The target is the bacterial large ribosomal subunit protein uL23.

Target sequence: MNAYDVIKRPVITEKNTFLMDQGQYTFEVDPKSTKHDVKAAVEEIFKVNVLAVNTINVPSKVKLKRRRGGRPIVGRTSSWKKAIVKLAPGQRIEIFEGV

Starting antibody Fv, with heavy (HC) and light (LC) chains each numbered sequentially: VH: QVQLQQSGADLVRPGASVKLSCTASGFTFTDSIMHWVKQRPEQGLEWIGRIEPSDGDTKYAPKFQDKATLTADTSSNTAYLQLSSLTSEDTAVYYCGRQGLEASWGQGTTLTVSS VL: DIVMTQSQKLMSTSVGDRVSITCKASQIILGQLAWYQQKPGQSPKPLIYLVSNRYTGVPDRFTGSGSGTDFTLTINNVQSDDLADYFCLQGFLGSFTFGAGTKLELK

All structures and binding outcomes here are computed predictions, not laboratory measurements.

## Round 1: CDR-L2

LC L50 lies against target P10 and I12, while LC S52 has no steady contact. What does LC L50Y + S52N do?

Result: A predicted loss. The tyrosine adds packing and a backbone hydrogen bond with target F96, but HC Q99 and LC Y55 lose their bonds to target E97, perhaps a greater cost.

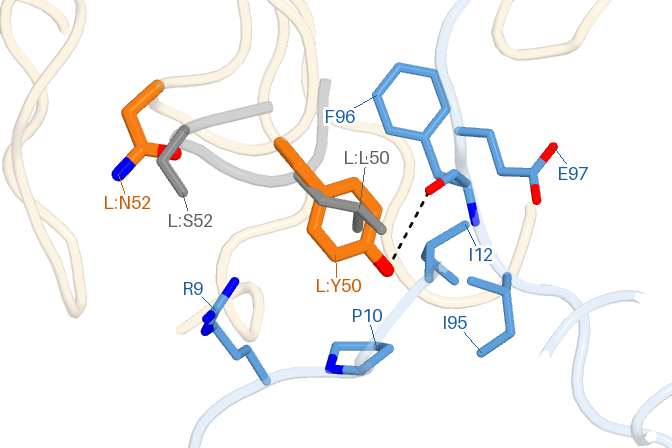
LC L50Y + S52N near target P10, I12 and F96, with old side chains gray, new ones orange and target residues blue. Here and below, any dashes link polar atoms that lie close in one sampled model; the text follows the consensus of the predictions, so the two can differ.

## Round 2: CDR-L3 glycines

LC G91 grazes target F96, and LC G94 has no steady partner. How does LC G91P + G94Y fare?

Result: It underperforms in silico. The proline meets target F96 and the tyrosine bonds to target E94, yet HC Q99 loses its hydrogen bonds to target I95 and E97. The additions may shift the target.

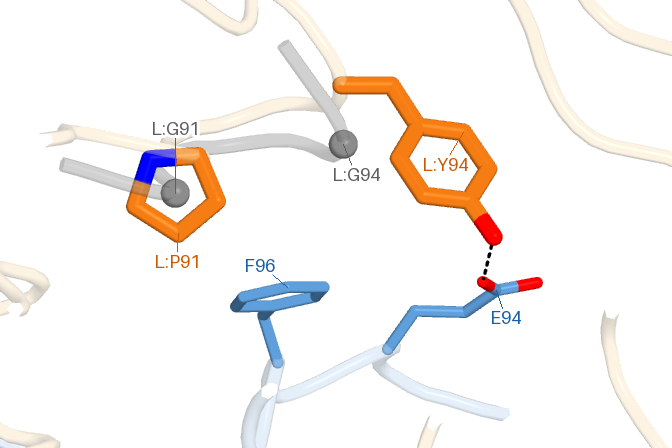
LC G91P + G94Y with target E94 and F96.

## Round 3: Early CDR-L3

LC Q90 and G91 both only brush target F96. What happens with LC Q90L + G91S?

Result: The predicted loss is large. No reliable pose emerges, so contacts cannot explain it.

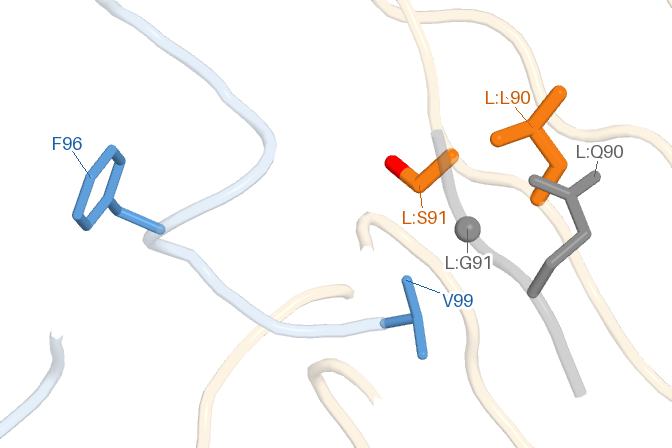
LC Q90L + G91S with target F96 and V99.

## Round 4: Both CDR2 loops

HC R50 forms a salt bridge with target E94, and LC L50 touches target P10 and I12. What about HC R50K + LC L50Y?

Result: The pair underperforms in silico. Lysine keeps the bridge, but the tyrosine has no steady contact and HC Q99 loses both hydrogen bonds. With round 1, this suggests tyrosine fits poorly here, though it is never tested alone.

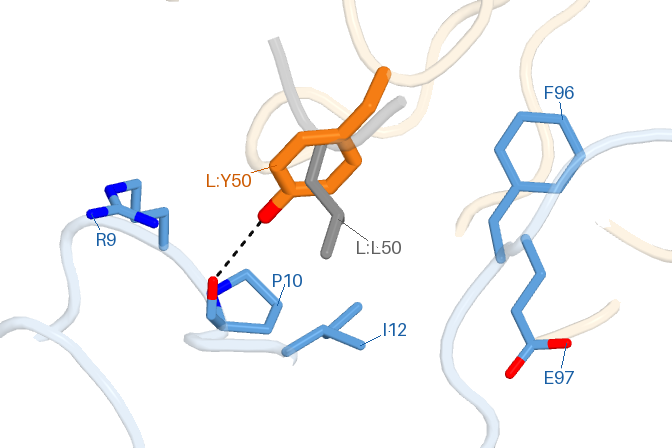
LC L50Y near target P10 and I12.

## Round 5: CDR-L1 and CDR-L3

LC L30 and F92 both rest on target Y4 and I45, and LC L30 also reaches target I7. What follows from LC L30D + F92M?

Result: A large predicted loss. Aspartate makes only glancing contacts, and methionine keeps just target Y4. This hydrophobic patch probably needs nonpolar cover.

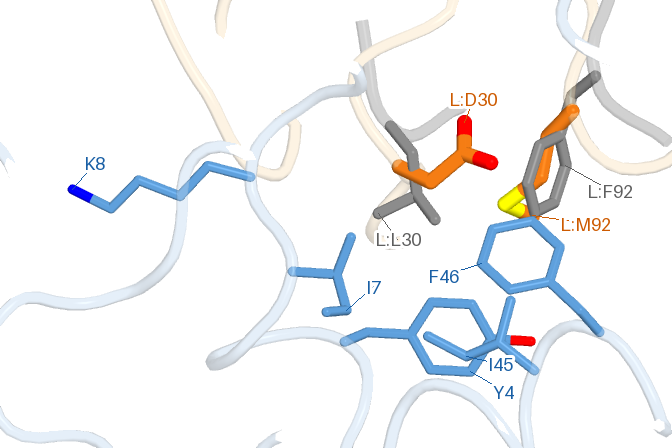
LC L30D + F92M with target Y4, I7 and I45.

## Round 6: CDR-H1 and CDR-L3

HC H35 touches the target's terminal V99, and LC L89 touches target F96. How does HC H35Q + LC L89V compare?

Result: It underperforms by a wide margin in silico. Glutamine scarcely reaches target V99, the shorter valine loses target F96, and HC Q99's hydrogen bonds vanish. The pocket around the target's tail likely loosens.

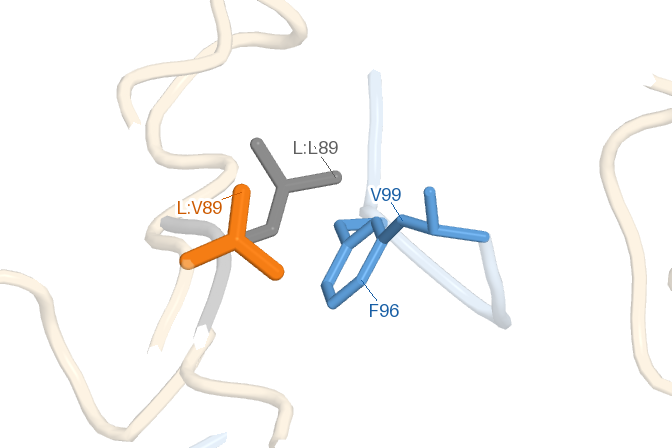
LC L89V with target F96 and V99.

## Round 7: CDR-H3 and CDR-L1

HC L101 sits against target I12 and E97, while LC G31 skims target K8 and R9. What does HC L101F + LC G31D bring?

Result: A predicted gain, and this becomes the parent sequence. Phenylalanine keeps the leucine's partners, and aspartate forms a salt bridge with target R9. That charge pairing is a plausible cause, though neither substitution is isolated.

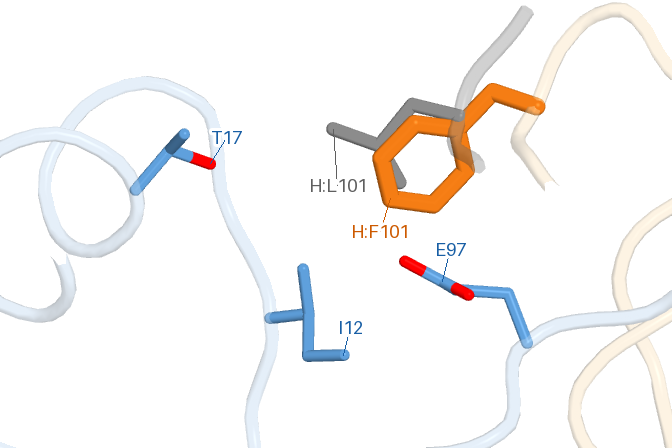
HC L101F with target I12, T17 and E97.

## Round 8: Both CDR3 loops

HC F101 contacts target I12 and E97, and LC L93 contacts target F46. What comes of HC F101V + LC L93K?

Result: The prediction is about level, so the parent sequence stays. Valine loses target I12, while lysine keeps target F46 and adds packing and a backbone hydrogen bond with target I45. The effects may cancel.

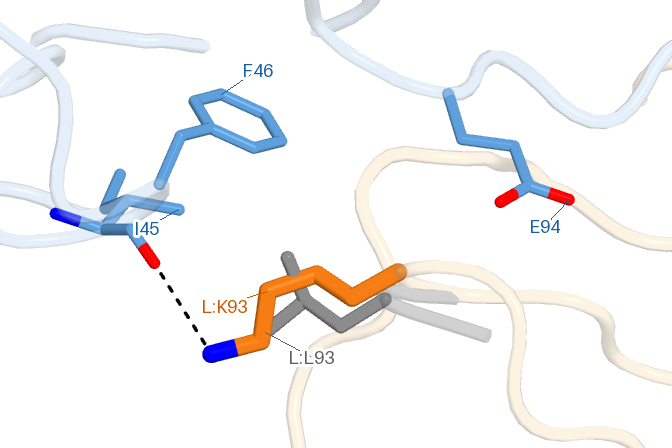
LC L93K with target I45 and F46.

## Round 9: CDR-H2

HC E52 forms a salt bridge with target R92. What is the effect of HC E52W?

Result: It outperforms in silico and is carried forward. Tryptophan lies against target R92 and E94, and HC D55 takes over the bridge. The broad ring probably adds packing without sacrificing charge pairing.

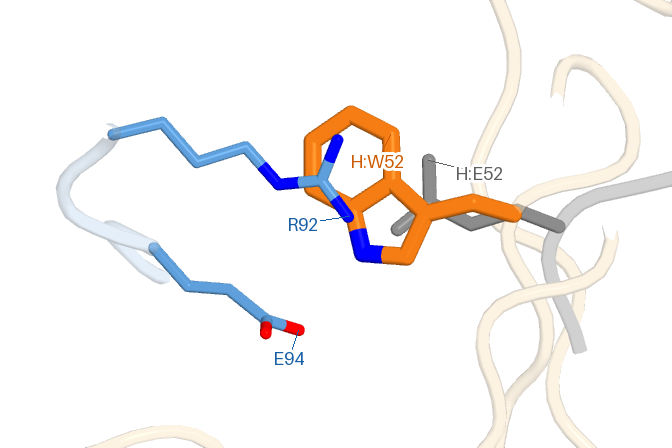
HC E52W with target R92 and E94.

## Round 10: Along the target's tail

HC G100 shares a backbone hydrogen bond with target G98. LC Q32 touches target I95 and F96, bonding to the latter's backbone. How does HC G100R + LC Q32M do?

Result: A predicted gain makes this the parent sequence. Both hydrogen bonds go, and arginine only brushes target M20, D21, E97 and G98. Methionine nestles among target P10, F46, I95 and F96, a nonpolar fit that may explain the pair's gain.

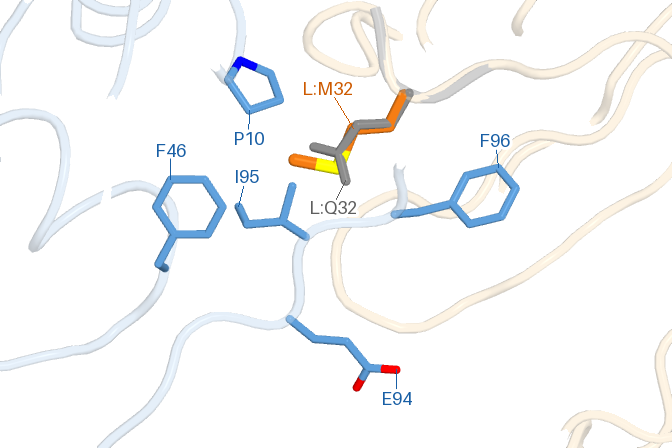
LC Q32M with target P10, F46, I95 and F96.

## Round 11: Two LC aromatics

LC Y55 grazes target E97, G98 and V99, while LC F92 covers target Y4 and I45. What does LC Y55K + F92A change?

Result: The variant underperforms in silico. Lysine reaches target V99, but alanine holds no steady contact. As in round 5, uncovering the hydrophobic patch is a likely cost.

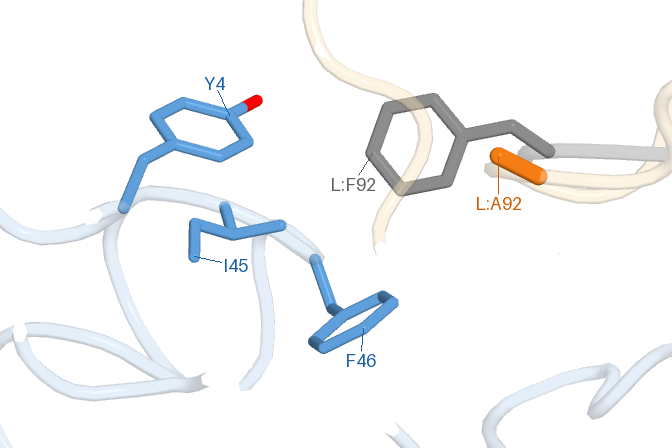
LC F92A with target Y4, I45 and F46.

## Round 12: Framework and CDR-L3

Framework residue LC Y49 leans on target E97, and LC G91 brushes target F96. Where does LC Y49F + G91S lead?

Result: To a predicted loss. Phenylalanine keeps its contact and serine skims target E94, but HC Q99 and W105 lose their bonds to the target backbone. Every replacement of LC G91 has accompanied a loss, hinting that space there is tight.

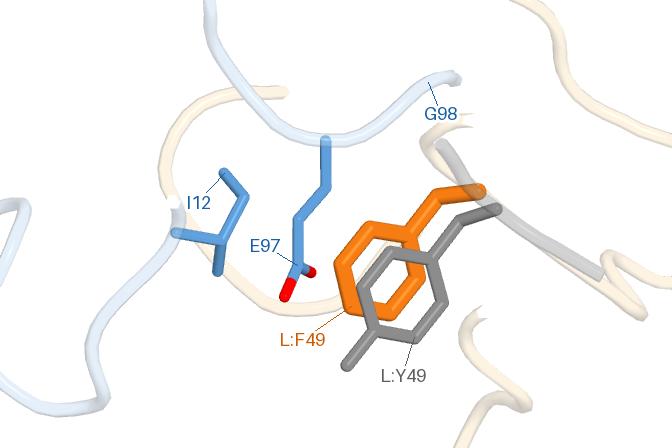
LC Y49F with target I12, E97 and G98.

## Round 13: Both CDR1 loops

HC I33 lightly touches target E94, as LC L33 does target F96. How does HC I33L + LC L33F rank?

Result: It underperforms in silico. Leucine meets target E94 as HC R50 stops packing there, and the acidic HC D57 comes close to that glutamate, possibly repelling it. The phenylalanine still hardly reaches the target.

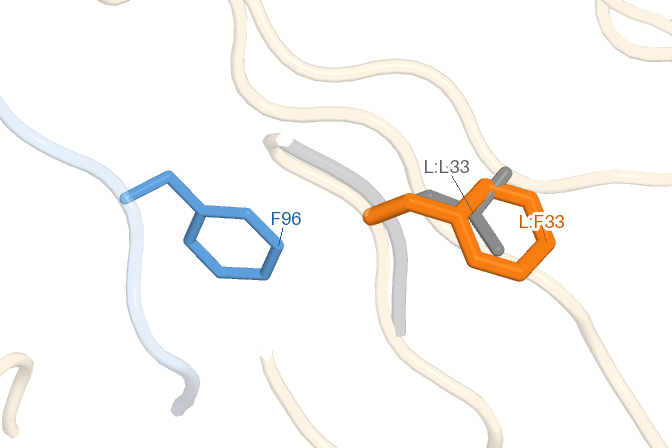
LC L33F with target F96.

## Round 14: HC 99 and LC 32

HC Q99 bonds to target I95 and E97 and lies against target F96 and V99. LC M32 contacts target P10, F46, I95 and F96. What about HC Q99G + LC M32Q?

Result: A loss is predicted. Glycine gives up both hydrogen bonds, while glutamine regains its backbone bond to target F96 but drops target F46 and I95. Either could weaken the hold on the tail.

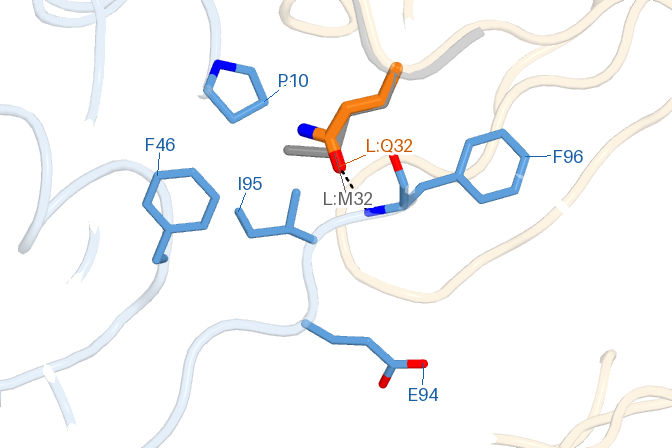
LC M32Q with target P10, F46, I95 and F96.

## Round 15: HC 52 and LC 32

HC W52 rests on target R92, and LC M32 sits among target P10, F46, I95 and F96. How does HC W52E + LC M32E perform?

Result: It underperforms heavily in silico. HC E52 bridges to target R92, but HC D55 and D57 lose their bridges to it. LC E32 bonds to the backbone of target F96 and loses target F46, and its charge probably suits these nonpolar surroundings poorly.

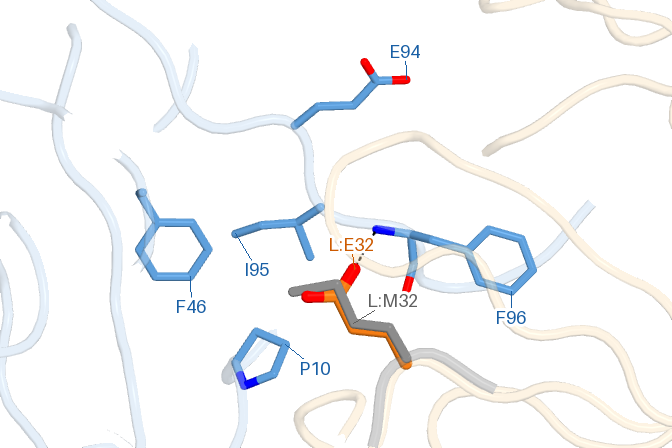
LC M32E with target P10, F46, I95 and F96.

## Round 16: HC 50

HC R50 packs and forms a salt bridge with target E94. What happens with HC R50Y?

Result: Predicted binding is essentially unchanged, and the parent sequence stands. Tyrosine packs and hydrogen-bonds with the same glutamate, suggesting that a positive charge is optional.

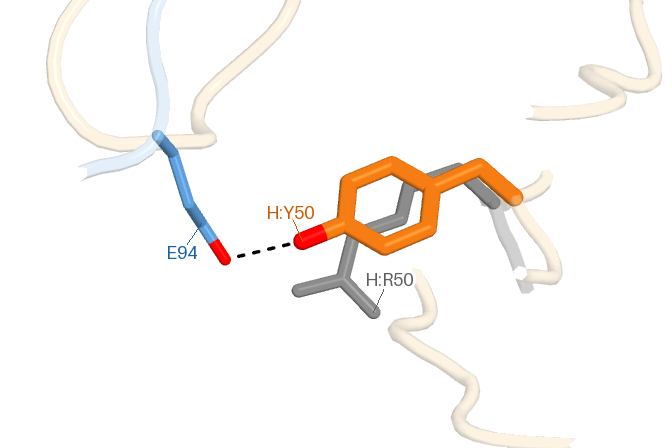
HC R50Y with target E94.

## Round 17: LC 94

LC G94 is in faint contact with target E94. What does LC G94Q do?

Result: It ties in silico and is not kept. Glutamine and HC I33 now meet target E94, and HC W52 bonds to it. HC R50 nears the like-charged target R92, which may offset this.

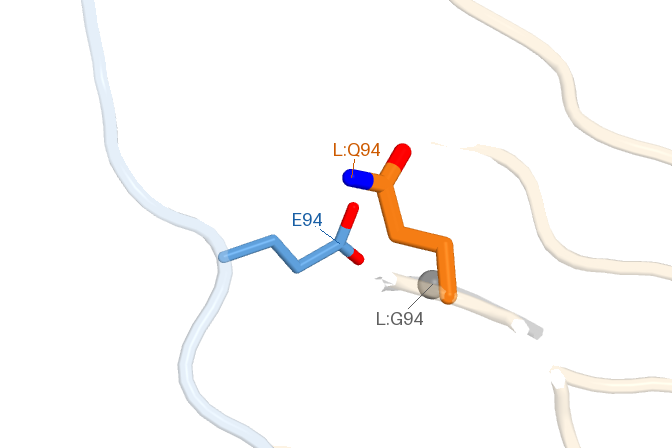
LC G94Q with target E94.

## What the predictions favor

The best design is the parent sequence from round 10, carrying HC E52W + G100R + L101F and LC G31D + Q32M. It far outperforms the start in silico, with a confidently modelled interface.

Final sequence: VH: QVQLQQSGADLVRPGASVKLSCTASGFTFTDSIMHWVKQRPEQGLEWIGRIWPSDGDTKYAPKFQDKATLTADTSSNTAYLQLSSLTSEDTAVYYCGRQRFEASWGQGTTLTVSS VL: DIVMTQSQKLMSTSVGDRVSITCKASQIILDMLAWYQQKPGQSPKPLIYLVSNRYTGVPDRFTGSGSGTDFTLTINNVQSDDLADYFCLQGFLGSFTFGAGTKLELK

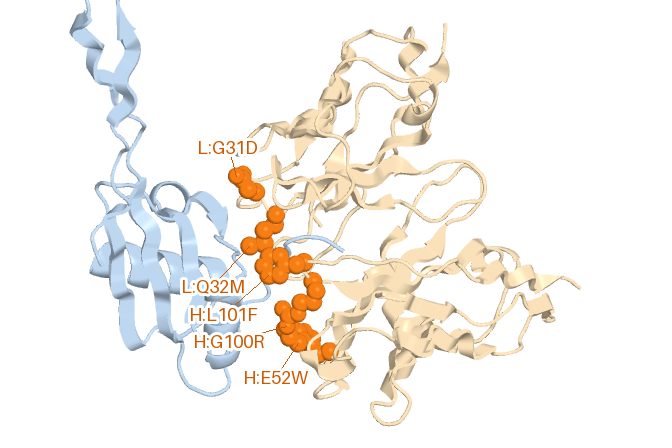
The final complex, with the target pale blue, the binder pale orange and changed side chains as orange spheres.

The predictions favor a snug pocket for the target's tail. LC M32, A34, L89 and F96 supply nonpolar packing around target F96. HC H35, A103 and W105 and LC Y36 enclose target V99, and HC Q99 hydrogen-bonds to target I95 and E97. Nearby, LC I28, L30 and F92 provide bulky hydrophobic cover for the patch of target Y4, I7, I45 and F46.

Around these, the models favor an acid at LC 31 for target R9, tryptophan at HC 52 with HC D55 and D57 for target R92, and arginine or tyrosine at HC 50 for target E94.

They disfavor acids at LC 30 or 32, smaller side chains at LC 89, LC 92 or HC 99, tyrosine at LC 50 and replacing LC G91, although all of these warnings come from paired substitutions.